# Substitutions in a nanobody against a RelE/ParE family toxin

The target is a type II toxin-antitoxin system RelE/ParE family toxin from Streptomycetaceae, possibly one domain of it: MTAEWYILLEEDTRETRRAEGVELRLHRWTLVATQHIDGDEAQAAAAAEKLALRHAPAVLARHARPGDTPARHAFLTQDGGWVVLVKQRHRECHIRVTTARLIHTQEEKEAPPKSFKEKLRSALEDPQPPEPASRPWKPGGET

The binder is a 112-residue nanobody, numbered sequentially along its chain: EVQLVESGGGLVQAGGSLRLSCVASGIGAGFIIAAWYRQPPGNERDWVATIGYLKTDYADSVKGRFTVSRDNAKNTLYLQMNSLEPEDTATYYCWDGSEQIWGQGTLVTVSS

Predicted complex (target, then binder):
């Protein structure tokens, strides 16, 4: 079967935090989009290049003006990914654009919650610890 | 090349509602990060709303009245505008962050 090619788009958020009088710069890479490419590796690479050369990160989307041209340095790394610096006014963002194959998918399944009656019966016949609370998790899906 | 076409503008009474559409077409069309802007007559283009992957933001002046959404299967961005006021009169533009391009605009006129 054909490989499932995707573009992975990551954006960097910079934070400054003060601790004991020292200023710390914190960076977090967030996977902000996965985009399925209906095609082969070459088509995925071309789509990734287009995004690396043109994509405006979220931090700039509120401040777009006709005629503005953000500064952009787009680097193609030796392993075939893109690292992009975009800067406009006093806002900057680092972007990573890569191509990847989807190798494995597993959907979340939660065990059915036991009813109160079932939990009580289980405790009397075969005492076990209660199930830990589930935390919602959303992978970097696209809408 | 990608092109954006807005539609759904028109004349509406204060308190009324409109839904704007922006269709992206062409090779590689698709919204990842997109926005609505508006330009009142004689004024600069103002930001209205941004829709991103995980987050949607609105200008304070439209919060609670406007809702941005998208249908990725149709490559279409929507702006639902409720409780319209005369100051909402403007040409509305969609903006696509993937190509950094603008549509040609659709005029919304809100009468008192």
């Amino acid at each position: 079967m054909t490989a499932e090619w995707y573009i992975l788009l990551e954006e960097d958020t910079r934070e400054t935090r003060r601790a004991e009088g020292v200023e710390l710069r914190l960076h977090r890479w967030t996977l902000v989009a996965t985009q399925h490419i209906d095609g082969d590796e070459a088509q995925a690479a071309a789509a990734a290049e287009k995004l690396a050369l043109r994509h405006a990160p979220a931090v700039l989307a509120r401040h777009a003006r006709p005629g503005d041209t953000p500064a952009r340095h787009a680097f193609l790394t030796q392993d075939g990914g893109w690292v992009v610096l975009v800067k406009q006014r006093h806002r900057e963002c680092h972007i990573r654009v890569t191509t990847a194959r989807l190798i494995h998918t597993q959907e979340e399944k939660e065990a059915p919650p036991k009813s109160f009656k079932e939990k009580l019966r289980s405790a009397l016949e075969d005492p076990q610890p209660p199930e830990p609370a589930s935390r919602p998790w959303k992978p970097g899906g696209e809408t | 090349e990608v092109q954006l076409v807005e539609s759904g503008g028109g004349l509406v009474q204060a308190g009324g509602s409109l839904r704007l559409s922006c269709v992206a077409s062409g090779i590689g069309a698709g919204f990842i990060i997109a926005a609505w802007y508006r330009q009142p007559p004689g004024n600069e283009r103002d930001w209205v709303a941004t829709i991103g992957y995980l987050k949607t933001d609105y200008a304070d002046s439209v919060k609670g009245r406007f809702t941005v959404s998208r249908d990725n299967a149709k490559n279409t961005l929507y702006l639902q505008m409720n409780s319209l006021e005369p100051e909402d009169t403007a040409t509305y533009y969609c903006w696509d962050g993937s190509e950094q391009i603008w549509g040609q605009g659709t005029l919304v006129t809100v009468s008192s």

The site centers on a partly helical stretch of the target from Lys50 to Pro66. The binder's CDR3 meets target Lys50, Arg54 and Ala56, while framework Tyr37 hydrogen bonds to the target backbone from Ala61 to Ala64. CDR1 rests on target Leu51, His55 and Ala58, and CDR2 reaches a target strand at Val32 and Ala33.

No binding was measured, and every structure and outcome here comes from a prediction model. Each round modifies the parent sequence, meaning the best design so far.

Round 1. I32L+I33T+Q100N alters binder Ile32, which rests on target Leu51, Ile33, which lies against target His55 and Ala58, and Gln100, which hydrogen bonds to the target's Arg54 backbone. Predicted affinity stays about the same, and the parent is kept. Leu32 adds contact with target Gln35, but Thr33 loses target His55 and the shorter Asn100 loses the hydrogen bond. Gains and losses may cancel.

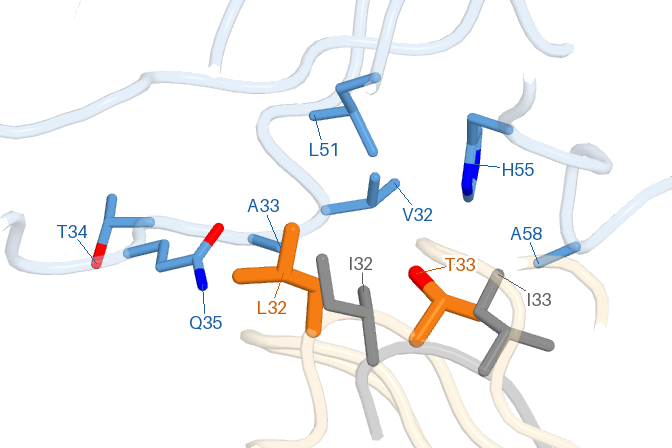
I33T and I32L near target Gln35, Leu51, His55 and Ala58, with old side chains gray, new ones orange and target residues blue. Throughout, dashed lines are the polar contacts of just the one model drawn; some don't hold up in repeat predictions, and the text doesn't count them.

Round 2. G97D+S98T changes CDR3, where Gly97 makes a backbone hydrogen bond with target Ala56 and Ser98 grazes target Leu51, Arg54 and His55. Predicted binding after these substitutions: sharply reduced, so neither is kept. The model finds no reliable pose. A carboxylate or a branched side chain may fit poorly where the two backbones come so close.

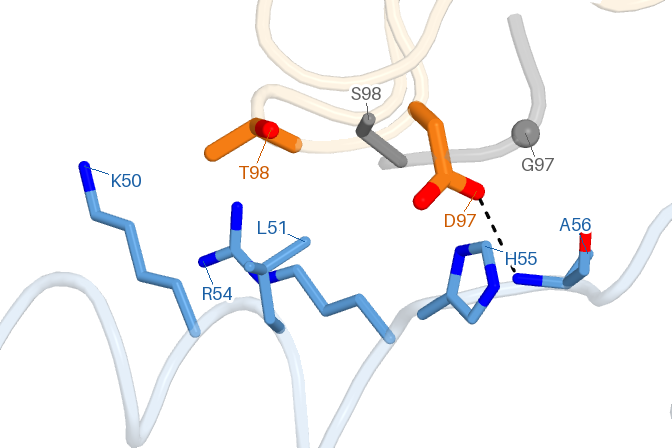
G97D and S98T beside target Leu51, Arg54, His55 and Ala56.

Round 3. I32F+G97S enlarges the binder residue on target Leu51 and adds a side chain at the backbone link to target Ala56. The change is predicted to hurt binding and is dropped. The placement is uncertain, so a crowded phenyl ring and a poorly accommodated hydroxyl both remain possible causes.

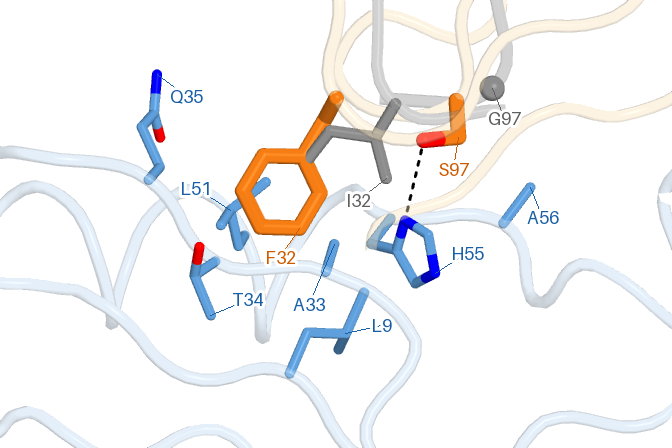
I32F and G97S with target Gln35, Leu51, His55 and Ala56.

Round 4. S98I+Q100V replaces the lightly engaged Ser98 together with Gln100, which contacts target Arg54 and Ala56. Predicted affinity falls steeply, and the parent stays. No dependable complex emerges. Both new residues branch at the beta carbon, which could constrain CDR3, and valine has no side-chain hydrogen bond to offer.

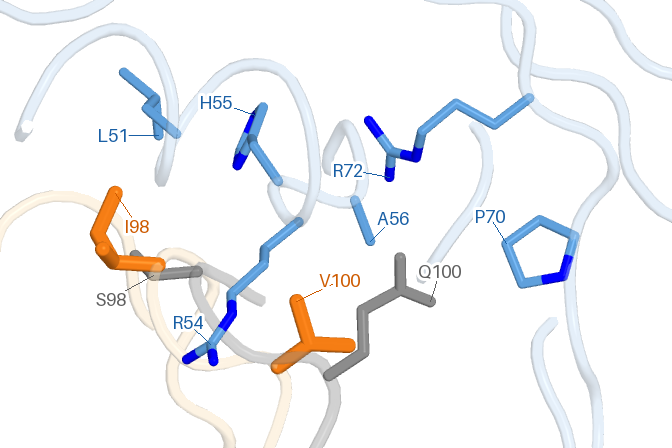
Q100V and S98I near target Arg54, His55, Ala56 and Pro70.

Round 5. D57N+S98Y removes the charge of CDR2 Asp57, which brushes target Arg62, and puts a ring in place of Ser98, near target His55. Modelled binding after the pair: greatly reduced, and both are discarded. The pose is unresolved. Tyrosine may be too large here, and asparagine would give up any attraction between opposite charges.

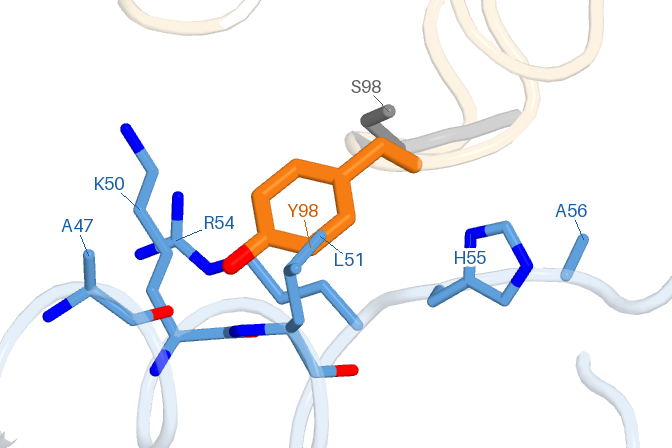
S98Y overlaid on the parent's pose, beside target Leu51, Arg54 and His55.

Round 6. S98E+Q100R places charges at binder Ser98 and Gln100, both near target Arg54. The change is expected to hurt binding badly and is not retained. Without a trustworthy pose, the cause is open. Arginine could be repelled by the target's basic residues, while glutamate may simply be too long for position 98.

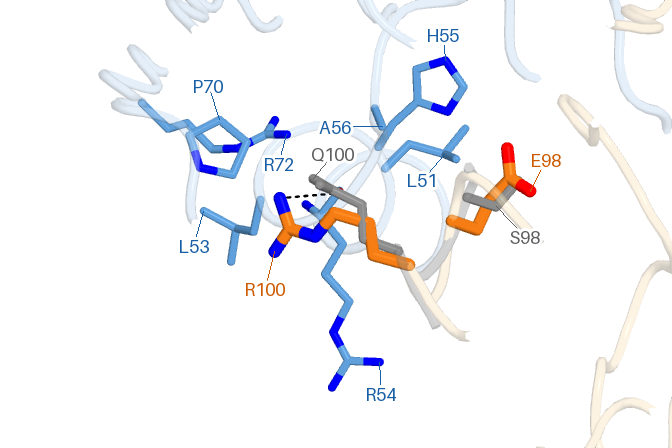
Q100R and S98E near target Arg54, His55 and Arg72.

Round 7. I27L+W95A alters Ile27, at the fringe of target Lys50, and Trp95, which covers target Ala56, Ala61 and Ala64. Predicted affinity drops a long way, leaving the parent in place. The binder has no settled position. Losing the indole is the likelier cause, since alanine cannot cover a flat patch of small nonpolar residues as tryptophan does.

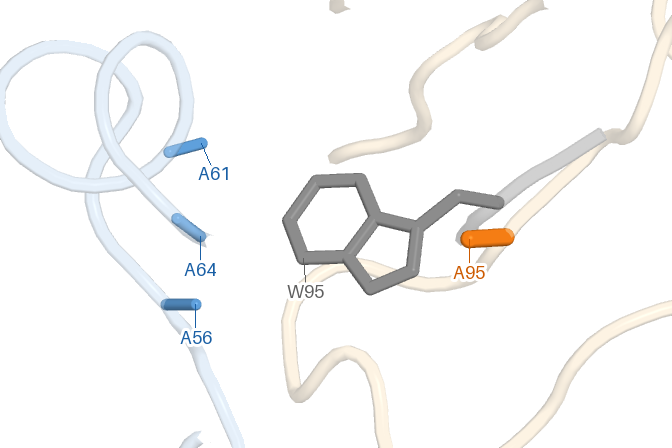
W95A opposite target Ala56, Ala61 and Ala64.

Round 8. I32V+I33T+S98L shortens the CDR1 residues on target Leu51, His55 and Ala58 and enlarges the neighboring CDR3 serine. Computed binding after these substitutions: reduced, and the variant is set aside. Val32 loses its packing against target Leu51, Thr33 holds only target Ala58, and Leu98 makes just glancing contacts. I33T was tolerated in round 1, which casts suspicion on the other two.

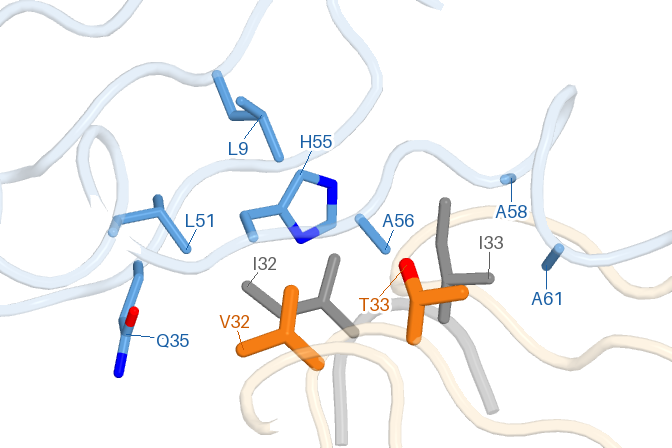
I33T and I32V near target Leu51, His55 and Ala58.

Round 9. G97I+E99S replaces the glycine paired with target Ala56 and the glutamate that forms salt bridges with target Lys50 and Arg54. The change is predicted to hurt binding severely, so the parent continues. No convincing pose is found. Isoleucine could push the backbones apart, and serine cannot balance the target's positive charges.

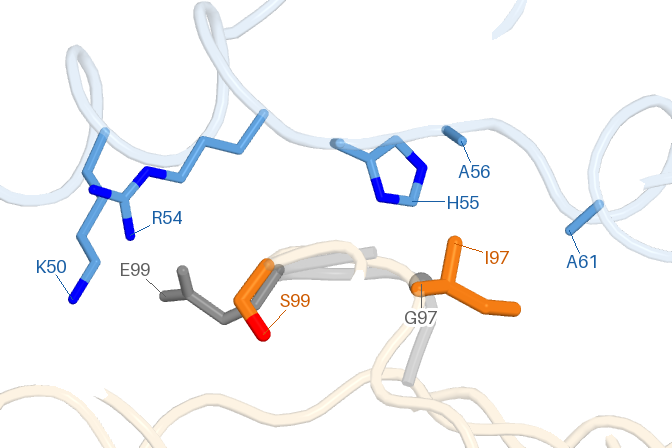
G97I and E99S with target Lys50, Arg54 and Ala56.

Round 10. Y53R+S98G changes CDR2 Tyr53, which lies on target Val32 and Ala33, and strips the side chain from Ser98, near target His55. Predicted affinity goes far down, and neither substitution is kept. The model cannot place the binder reliably. Arginine may suit this nonpolar contact poorly, or glycine may make CDR3 too flexible.

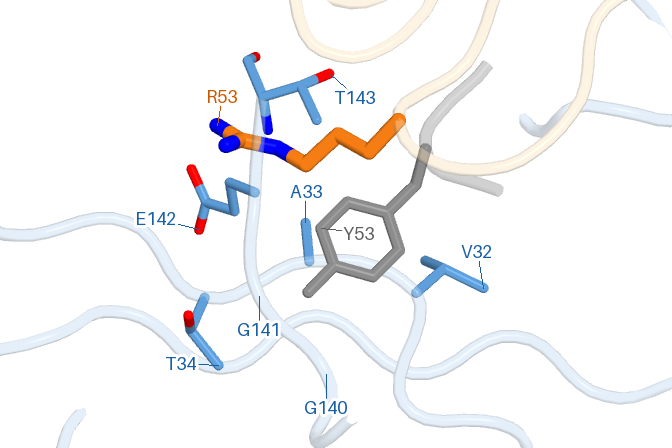
Y53R overlaid on the parent's pose, near target Val32, Ala33 and Thr34.

Round 11. I33L+E99D reshapes the binder side chain on target His55 and Ala58 and shortens the acid facing target Lys50 and Arg54. Predicted binding after the pair: improved, and this becomes the parent sequence. Leu33 also reaches target Ala61, Asp99 keeps the salt bridges, and binder Ser98 gains a backbone hydrogen bond with target His55. The shorter acid may draw CDR3 closer, though leucine's fit could matter as much.

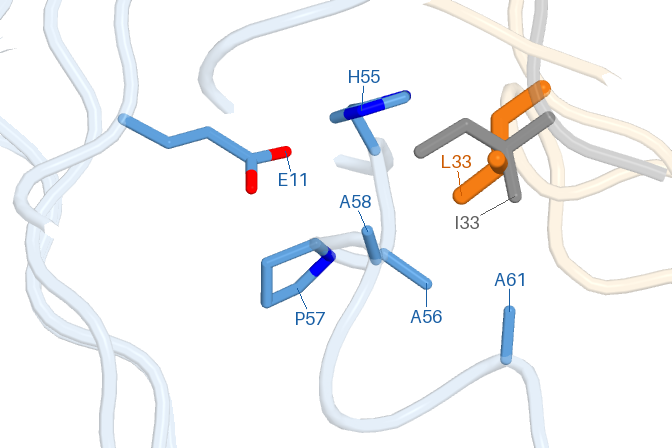
I33L among target His55, Pro57, Ala58 and Ala61.

Round 12. T50Q+S98G alters CDR2 Thr50, which skims target Ala61 and Arg62, and Ser98, now bonded to the target's His55 backbone. The change is computed to hurt binding heavily and is discarded. The pose is again uncertain. Both variants containing S98G fare badly, which fits a loosened CDR3, although neither tests glycine alone.

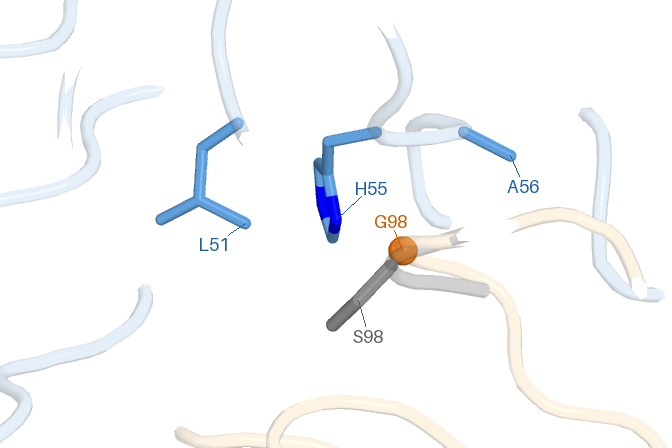
S98G overlaid on the parent's pose, beside target Leu51, His55 and Ala56.

Round 13. Y53Q+L54W changes adjacent CDR2 residues: Tyr53 rests on target Val32, and Leu54 only brushes the target around Leu31 and Val32. Predicted affinity goes up, and both substitutions enter the parent. Gln53 hydrogen bonds to target Thr34, including its backbone. Trp54 spreads across target Leu31 to Ala33 and the loop from Lys138 to Gly140. Together these contacts seem to outweigh the loss of binder Ser98's backbone hydrogen bond.

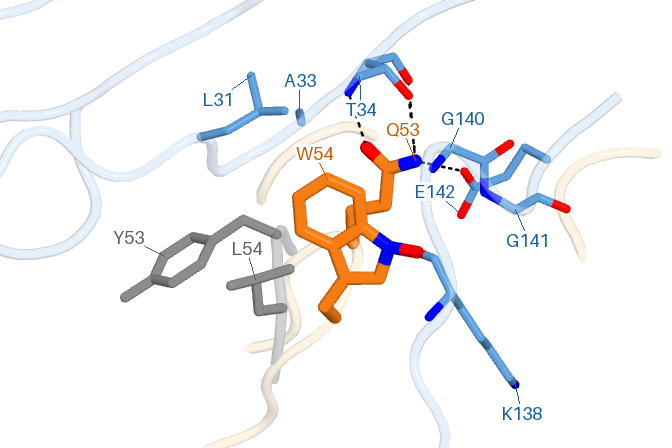
Y53Q and L54W with target Leu31, Ala33, Thr34, Lys138 and Gly140.

Round 14. I27V+G97N trims the binder residue grazing target Lys50 and puts an amide at the backbone link to target Ala56. Modelled binding after these substitutions: much reduced, so the parent stands. Val27 has no stable contact. Asn97 still hydrogen bonds to the target's Ala56 backbone, but the backbone-to-backbone pairing is gone. Binder Leu33 loses target Ala61, and Tyr37 loses its bonds to target His63 and Ala64, suggesting that asparagine shifts the wider interface.

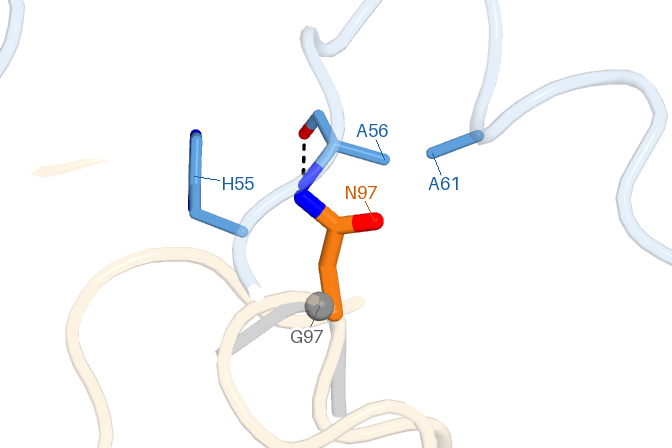
G97N beside target His55, Ala56 and Ala61.

Round 15. T50L+D57E+G97A alters Thr50, loosely touching target Ala61 and Arg62, Asp57, now without a stable contact, and Gly97, paired with target Ala56. The change is predicted to help binding, and all three are carried forward. Leu50 lies against target Ala58 and Arg62, while the longer Glu57 forms a salt bridge with that arginine. Ala97 keeps the backbone bond and adds nonpolar contact with target Ala56, suggesting room for a methyl group. The individual contributions cannot be separated.

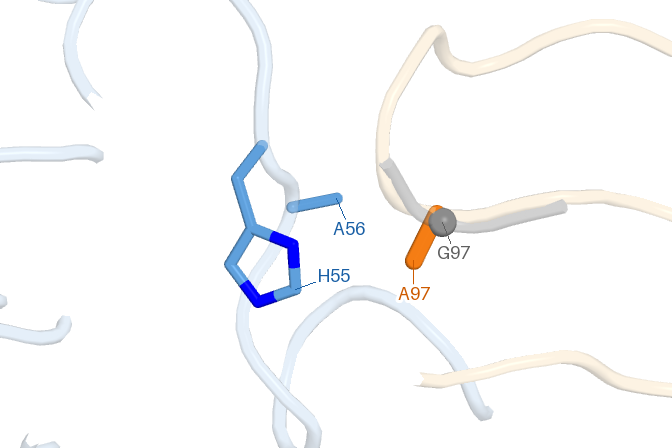
G97A next to target His55 and Ala56.

Round 16. I27L+A35S+W54Y changes Ile27 and Ala35, lightly touching target Lys50 and Ala61 respectively, and Trp54, which spans the target's strand and Lys138 loop. Predicted affinity is about level, and the parent is kept. Tyr54 retains only target Val32 and Lys138, while Ser35 gains a possibly compensating hydrogen bond to the target's Ala61 backbone. Leu27 makes no lasting contact, and its tolerance here further implicates W95A in round 7.

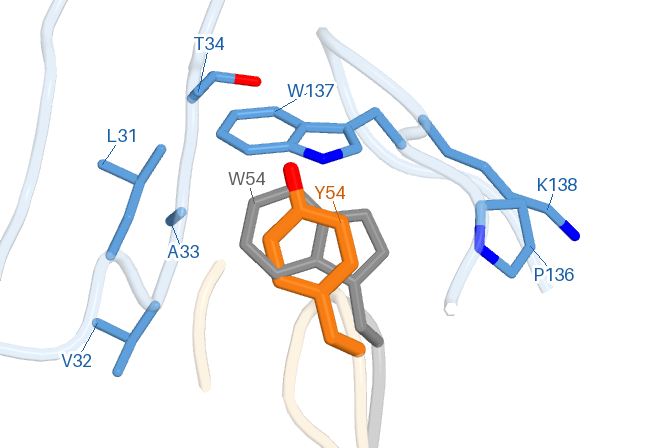
W54Y near target Leu31, Val32, Ala33 and Lys138.

Round 17. G28S+S98A modifies Gly28, at the edge of target Lys50, and Ser98, which skims target Leu51, Arg54 and His55. Computed binding after the pair: essentially unchanged, so neither is adopted. Ser28 has no stable contact. Ala98 makes a backbone hydrogen bond with target His55, while binder Leu33 loses target Pro57. The serine hydroxyl appears dispensable if the replacement is a similarly small side chain.

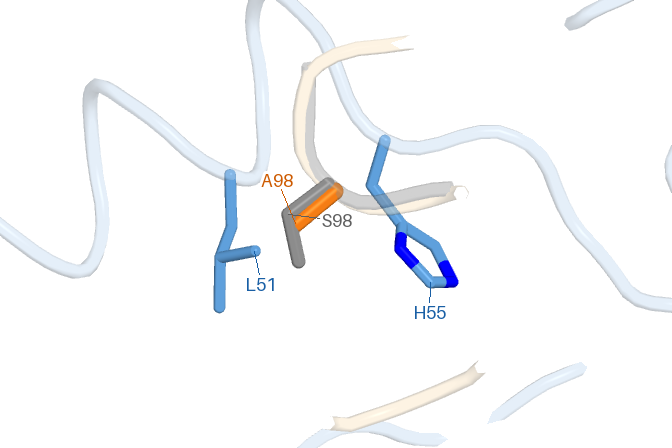
S98A beside target Leu51 and His55.

Round 18. G28Y+Q100M replaces the same peripheral glycine and Gln100, which bonds to the target's Arg54 backbone and rests on target Ala56 and Pro70. The change is predicted to be roughly neutral for binding, and the parent stays. Tyr28 finds no steady partner. Met100 keeps the packing without the hydrogen bond, and binder Asp99 loses its salt bridge to target Lys50. The contacts do not explain why these losses cost so little.

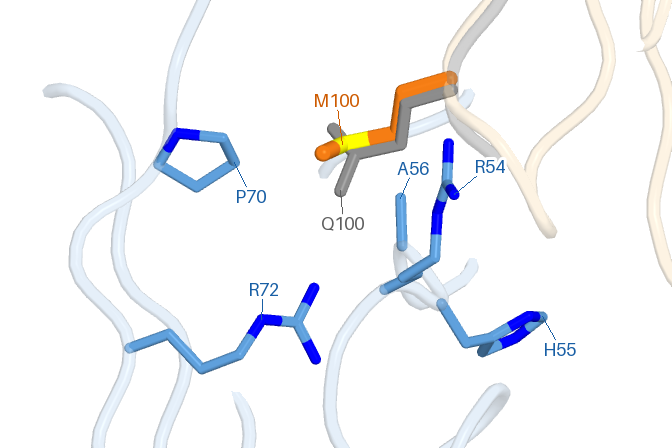
Q100M near target Arg54, Ala56 and Pro70.

The best design is the one from round 15, carrying I33L+T50L+Y53Q+L54W+D57E+G97A+E99D. Its modelled interface is confident, and it is predicted to bind far better than the starting nanobody: EVQLVESGGGLVQAGGSLRLSCVASGIGAGFILAAWYRQPPGNERDWVALIGQWKTEYADSVKGRFTVSRDNAKNTLYLQMNSLEPEDTATYYCWDASDQIWGQGTLVTVSS

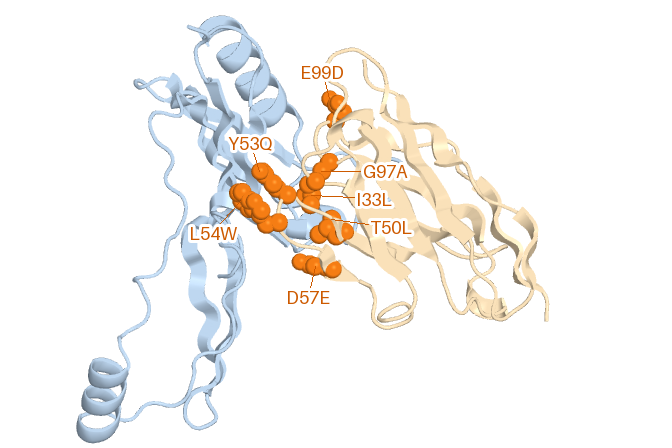
The final complex, with the target pale blue, the binder pale orange and side chains that differ from the start as orange spheres.

The predictions favor a binder that covers the target's alanine-rich surface with nonpolar side chains: Leu33 and Leu50 around target Ala58, and Trp95 over target Ala56, Ala61 and Ala64. Position 32 suits isoleucine or leucine against target Leu51. Framework Tyr37, Arg45, Trp47 and Trp102 hold the target from Ala61 to Pro66, though none was varied.

Around this core, the models favor acids at binder position 99, facing target Lys50 and Arg54, and at 57, facing target Arg62. At the target strand they favor a hydrogen-bonding glutamine at 53 beside a large aromatic residue at 54. Position 100 appears to tolerate glutamine, asparagine or methionine, and positions 27 and 28 offer little contact.

The tightest predicted limits lie in CDR3, against target His55 and Ala56. They favor alanine or glycine at 97 and serine or alanine at 98. Although always tested alongside other substitutions, anything larger at either position, glycine at 98, and removal of Trp95 or the acid at 99 all accompany weaker predicted binding and are best avoided.